The target is an XRE family transcriptional regulator: MNSKKLTAEELTEKQEKVKAWLHILDKIYGVKMNVFSKAIGIHNQNLHNFRKGKRGLTEEKTILLEKVIVLKYGRLLMLEDREYESISK

The starting design is a 93-residue minibinder: MSEREEKIEELKTIMLGILSILLNTVKDPEIRERIKEMRKEVRKAPPEEIEDLVKALLKLMERISEVPKGIISQLIKALEADLKEYKKKIEKQ

The site is mostly helical. The binder's first helix lies along target E13, E16, K17, A20, W21 and H23, and its second contributes R39 and R43, which pair with the target's glutamates. Its fourth helix covers target I24, K27, I28, Y29, L77 and M78.

All structures and binding effects here are computed, not measured. Each round makes replacements in the parent, the best design so far, and is compared with it.

Binder S20, in the first helix, rests on target E13 and hydrogen-bonds to E16. Does predicted binding go down after S20V? No, it goes up, and this becomes the parent. Valine gives up the hydrogen bond but packs against target E13, E16 and K17, probably suiting the greasy stems of these charged side chains.

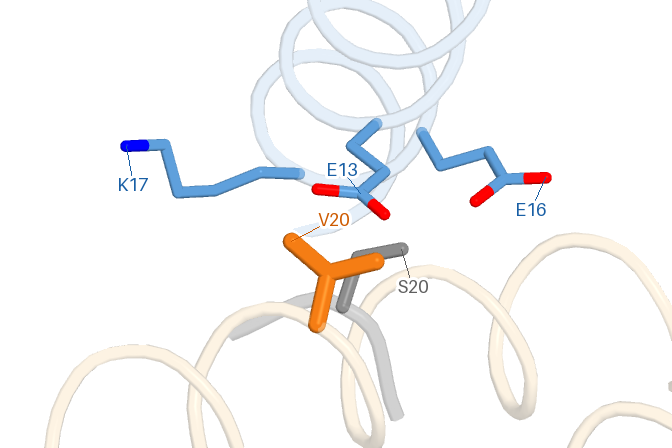
S20V beside target E13, E16 and K17, with the old side chain gray, the new one orange and the target blue. Each close-up shows one of several predicted models, with close polar atoms joined by dashes; only those that persist from model to model count as bonds in the text.

Binder E6, in the same helix, only grazes target K54. What does E6Q do? Modelled binding is impaired. Glutamine finds no lasting contact, and binder L75 loses its packing on target W21. The negative charge may have offered a loose attraction to the lysine.

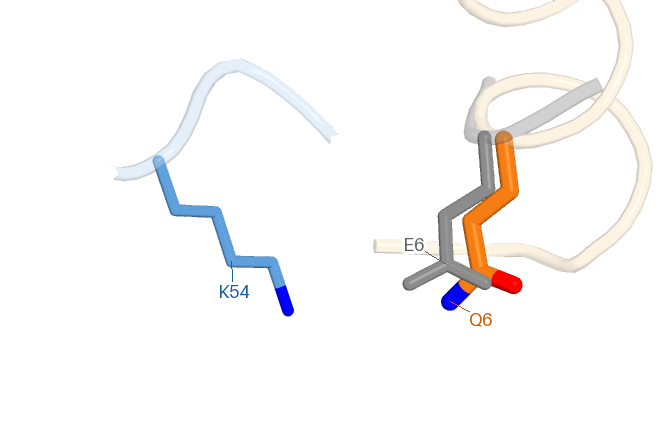
E6Q with target K54.

Binder G70, in the fourth helix, brushes target M78. Is G70R favourable or unfavourable? Unfavourable, by prediction. Arginine packs on M78, but binder L75 again leaves target W21. A long, charged side chain may be hard to accommodate here.

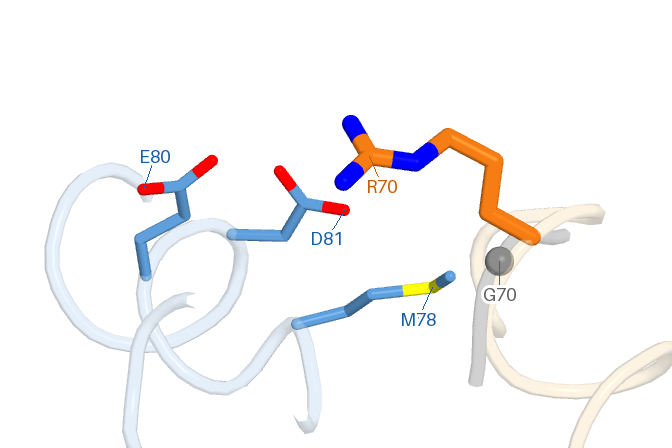
G70R with target M78, E80 and D81.

Binder G17, in the first helix, sits lightly against target E16, K17 and A20. Binder Q74, in the fourth, packs on target Y29 and L77, hydrogen-bonding to the former's side chain and the latter's backbone. Does G17P/Q74E weaken or strengthen the grip? It is predicted to weaken it greatly, leaving no reliable bound arrangement. Proline can disrupt a helix, and glutamate cannot donate a hydrogen bond to a backbone carbonyl, so either could be responsible.

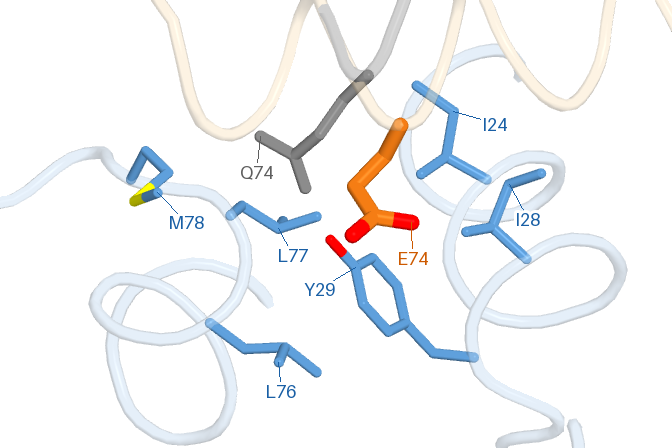
Q74E, with the variant overlaid on the parent's pose, among target I24, I28, Y29, L76, L77 and M78.

Binder I14, in the first helix, packs on target A20 and H23, while A81, in the fourth, has no regular partner. Does I14L/A81Q reduce binding? No, computed binding increases, and both replacements join the parent. Leucine keeps the same partners and glutamine just reaches target K27 and I28, though binder V20 slips off target E16. Leucine may fit better or glutamine may help at the edge; their effects cannot be separated.

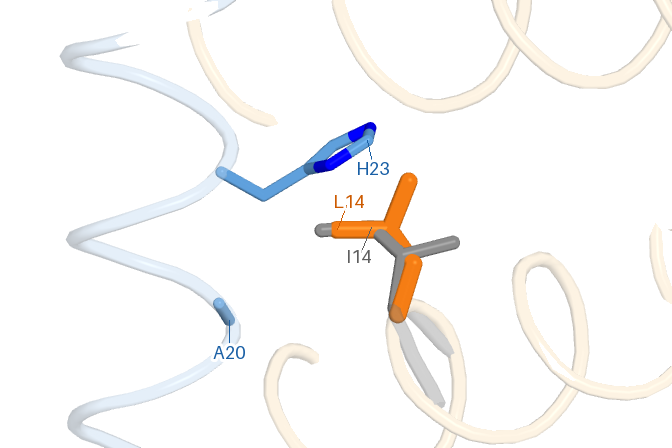
I14L with target A20 and H23.

Binder E3, near the start of the chain, makes no consistent contact. Does E3K impair binding? No, predicted binding is intact, and the parent stays. Lysine also stays clear of the target, which probably explains the tolerance, although binder E85 loses its salt bridge to target K27.

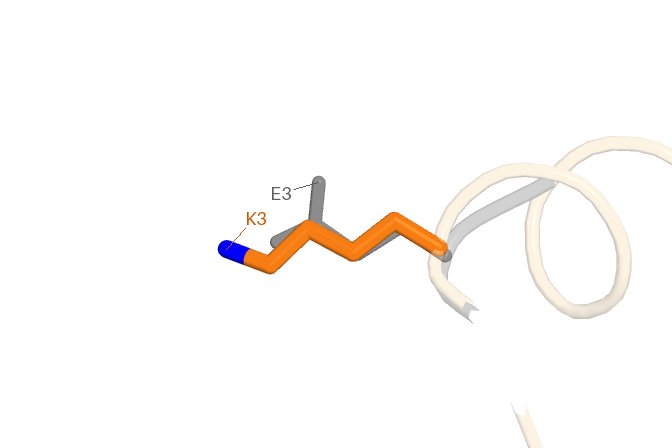
E3K, with no target residue near enough to draw.

Binder G70 still only skims target M78. Does binding go down after G70R in this parent? Yes, the modelled binding falls. Arginine packs on M78 and hydrogen-bonds to target Y29 and the backbone of L76. These added contacts do not explain the decline.

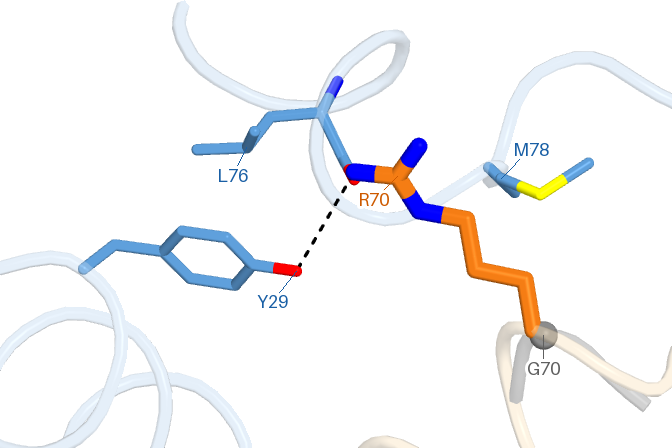
G70R with target Y29, L76 and M78.

Binder N24, in the first helix, makes glancing contact with target K17. How does N24D fare? Predicted binding improves, giving a new parent. Aspartate forms a salt bridge with K17, likely helping because it supplies the opposite charge with little change in shape. Binder E10 also trades packing on target H23 for a salt bridge to K52, while binder R39 loses its packing on target E13.

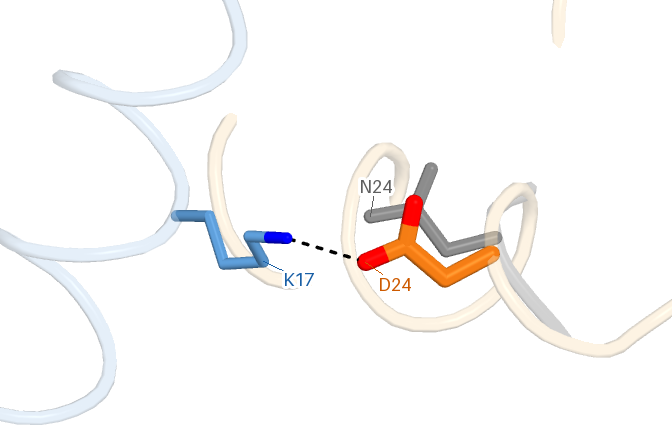
N24D with target K17.

Binder I18, in the first helix, hardly reaches target A20. Is I18Y favourable or unfavourable? Neither; it computes as neutral and is not kept. Tyrosine packs on target A20 and I24, and binder K7 moves away from the like-charged target K27. However, binder T13 and L14 lose their packing on target K19 and A20, so gains and losses may cancel.

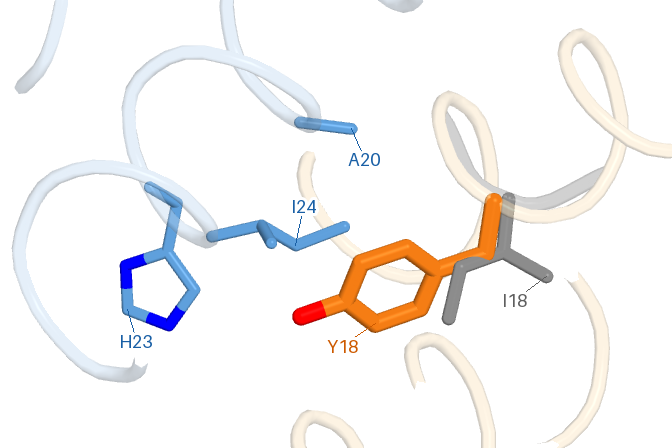
I18Y with target A20, H23 and I24.

Binder G70 remains at the fringe of target M78. With D24 in place, does G70R weaken or strengthen the grip? The predicted grip is far weaker. Arginine packs on M78, while binder Q74 loses its packing on target L77. Across three parents, the likeliest reading is that arginine fits poorly beside this target loop.

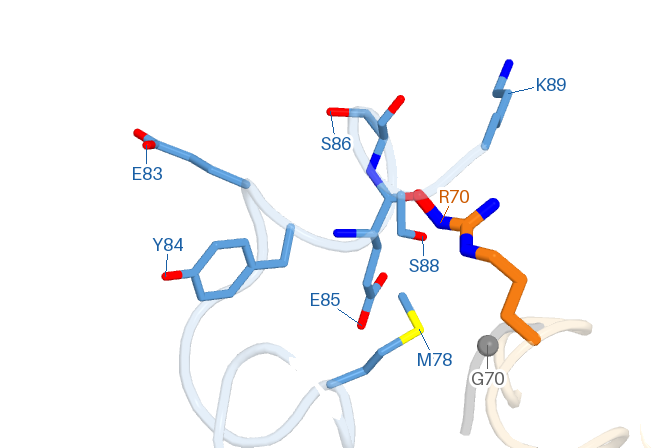
G70R with target M78, E83, Y84, E85, S86, S88 and K89.

Binder L75, in the fourth helix, leans on target W21. Does L75F reduce binding? No, computed binding holds, and the parent keeps leucine. Phenylalanine touches both W21 and target I24, and binder V20 regains target E16. This hydrophobic patch seems to accept either side chain.

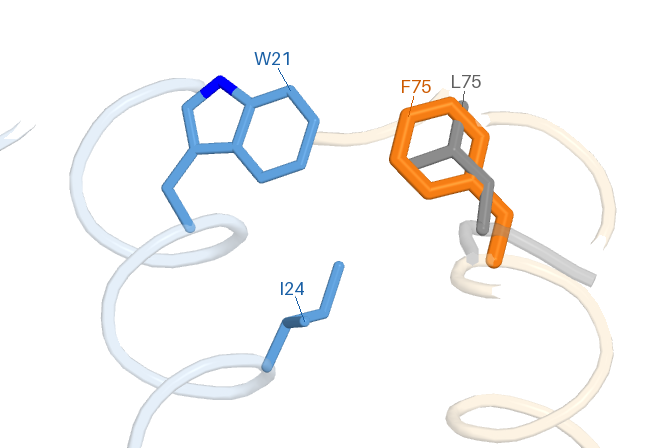
L75F with target W21 and I24.

Does L75H, replacing that same leucine against target W21, impair binding? Yes, severely, in the prediction. Histidine packs on W21 and target I24 and hydrogen-bonds to W21, and binder D82 gains a salt bridge to target K27. But binder Q74 loses its bond to the target L77 backbone, and binder E10 its bridge to target K52. Since phenylalanine is tolerated, polarity is a likelier problem than ring size.

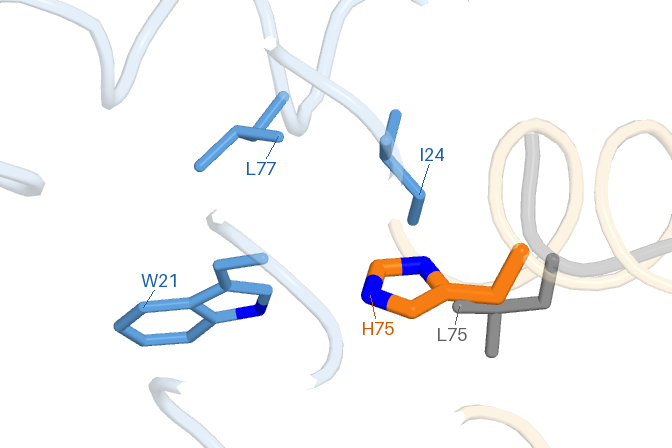
L75H with target W21, I24 and L77.

Binder D82, in the fourth helix, packs on and hydrogen-bonds to target H23. Does binding go down after D82Q? No, it is predicted to stay level, and the parent stands. Glutamine only grazes H23, while binder K7 moves away from target K27. The hydrogen bond may be worth little, or the eased repulsion may offset its loss.

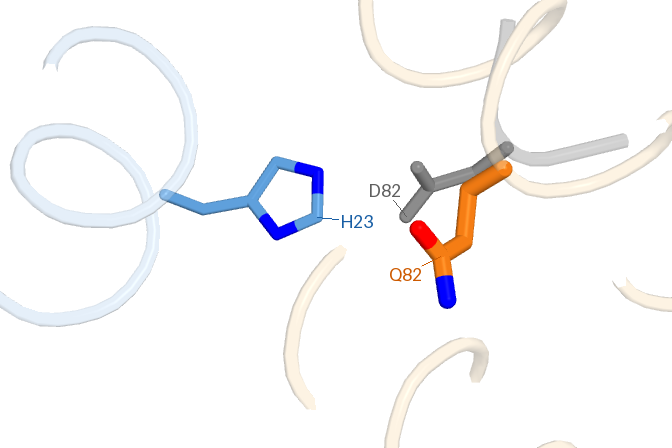
D82Q with target H23.

Further along that helix, binder E85 now just brushes target K27. What comes of E85D? Modelled binding is unchanged, so it is not carried forward. Aspartate makes a salt bridge with K27, but at the edge of the site water probably competes for both charges.

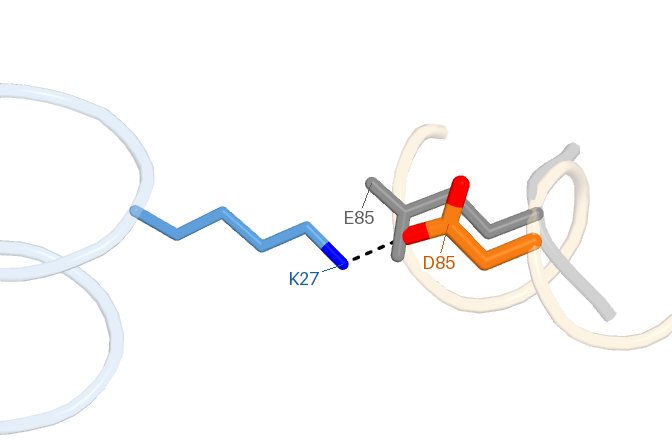
E85D with target K27.

Binder V20 sits against target E13 and K17. Is V20L favourable or unfavourable? It is computed to be unfavourable. Leucine keeps both partners and adds target E16. With valine ahead of both serine and leucine, the spot appears to suit a compact nonpolar side chain.

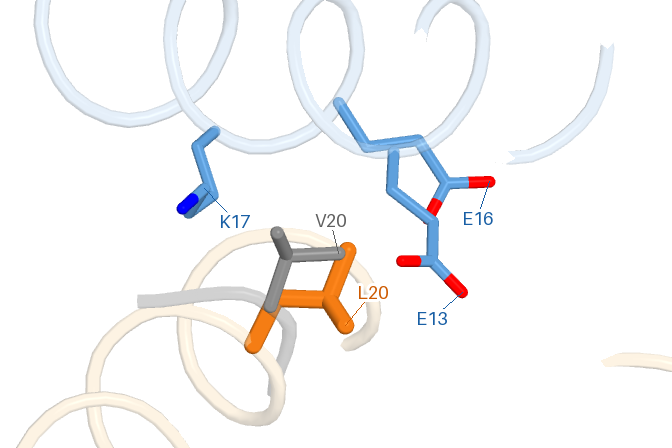
V20L with target E13, E16 and K17.

Binder L16, in the first helix, packs on target E16, and binder L75 on target W21. Does L16V/L75F weaken or strengthen the grip? Neither; the predicted grip is much the same, and the parent stays. Valine still meets E16, and phenylalanine adds target I24. Binder E10 swaps its bridge to target K52 for packing on H23, and binder R39 loses its bridge to target E16. As L75F alone is neutral, L16V probably matters little too.

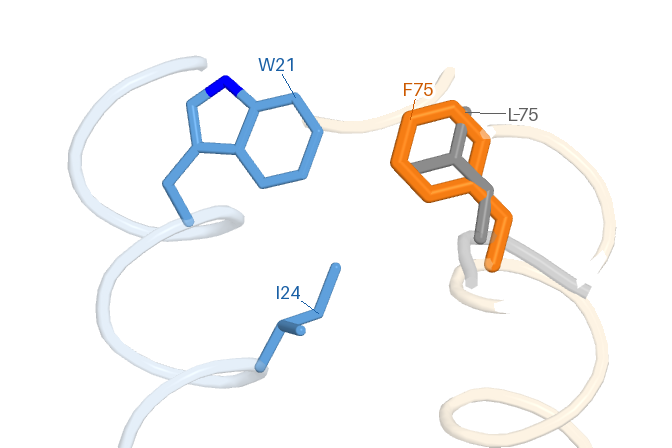
L75F, from L16V/L75F, with target W21 and I24.

The best design carries I14L/S20V/N24D/A81Q, with a confidently modelled interface and far better predicted binding than the start: MSEREEKIEELKTLMLGILVILLDTVKDPEIRERIKEMRKEVRKAPPEEIEDLVKALLKLMERISEVPKGIISQLIKALEQDLKEYKKKIEKQ

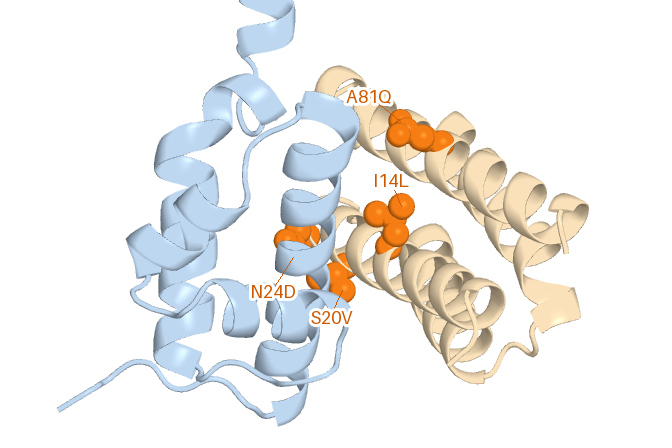
The final complex, with the target pale blue, the binder pale orange and side chains that differ from the start as orange spheres.

For this target, the predictions favour a nonpolar centre bordered by complementary charges. On the binder's first helix, that means compact valine at 20 against target E13 and K17, and aspartate at 24 to pair with K17. Binder L14 covers target A20 and H23, though its benefit is seen only together with Q81. On the fourth helix, leucine or phenylalanine suits position 75 against target W21, and Q74 holds target Y29 and L77.

Binder I21, I71 and A78 add nonpolar packing, while binder E10, R39 and R43 supply salt bridges to target K52, E13 and E16; none of these is tested by replacement. The predictions leave some freedom at binder positions 3, 18, 82 and 85, and favour keeping E6 and G70. They argue against glutamine at 6, leucine at 20, arginine at 70, histidine at 75 and the G17P/Q74E pair, even where such a replacement adds contacts.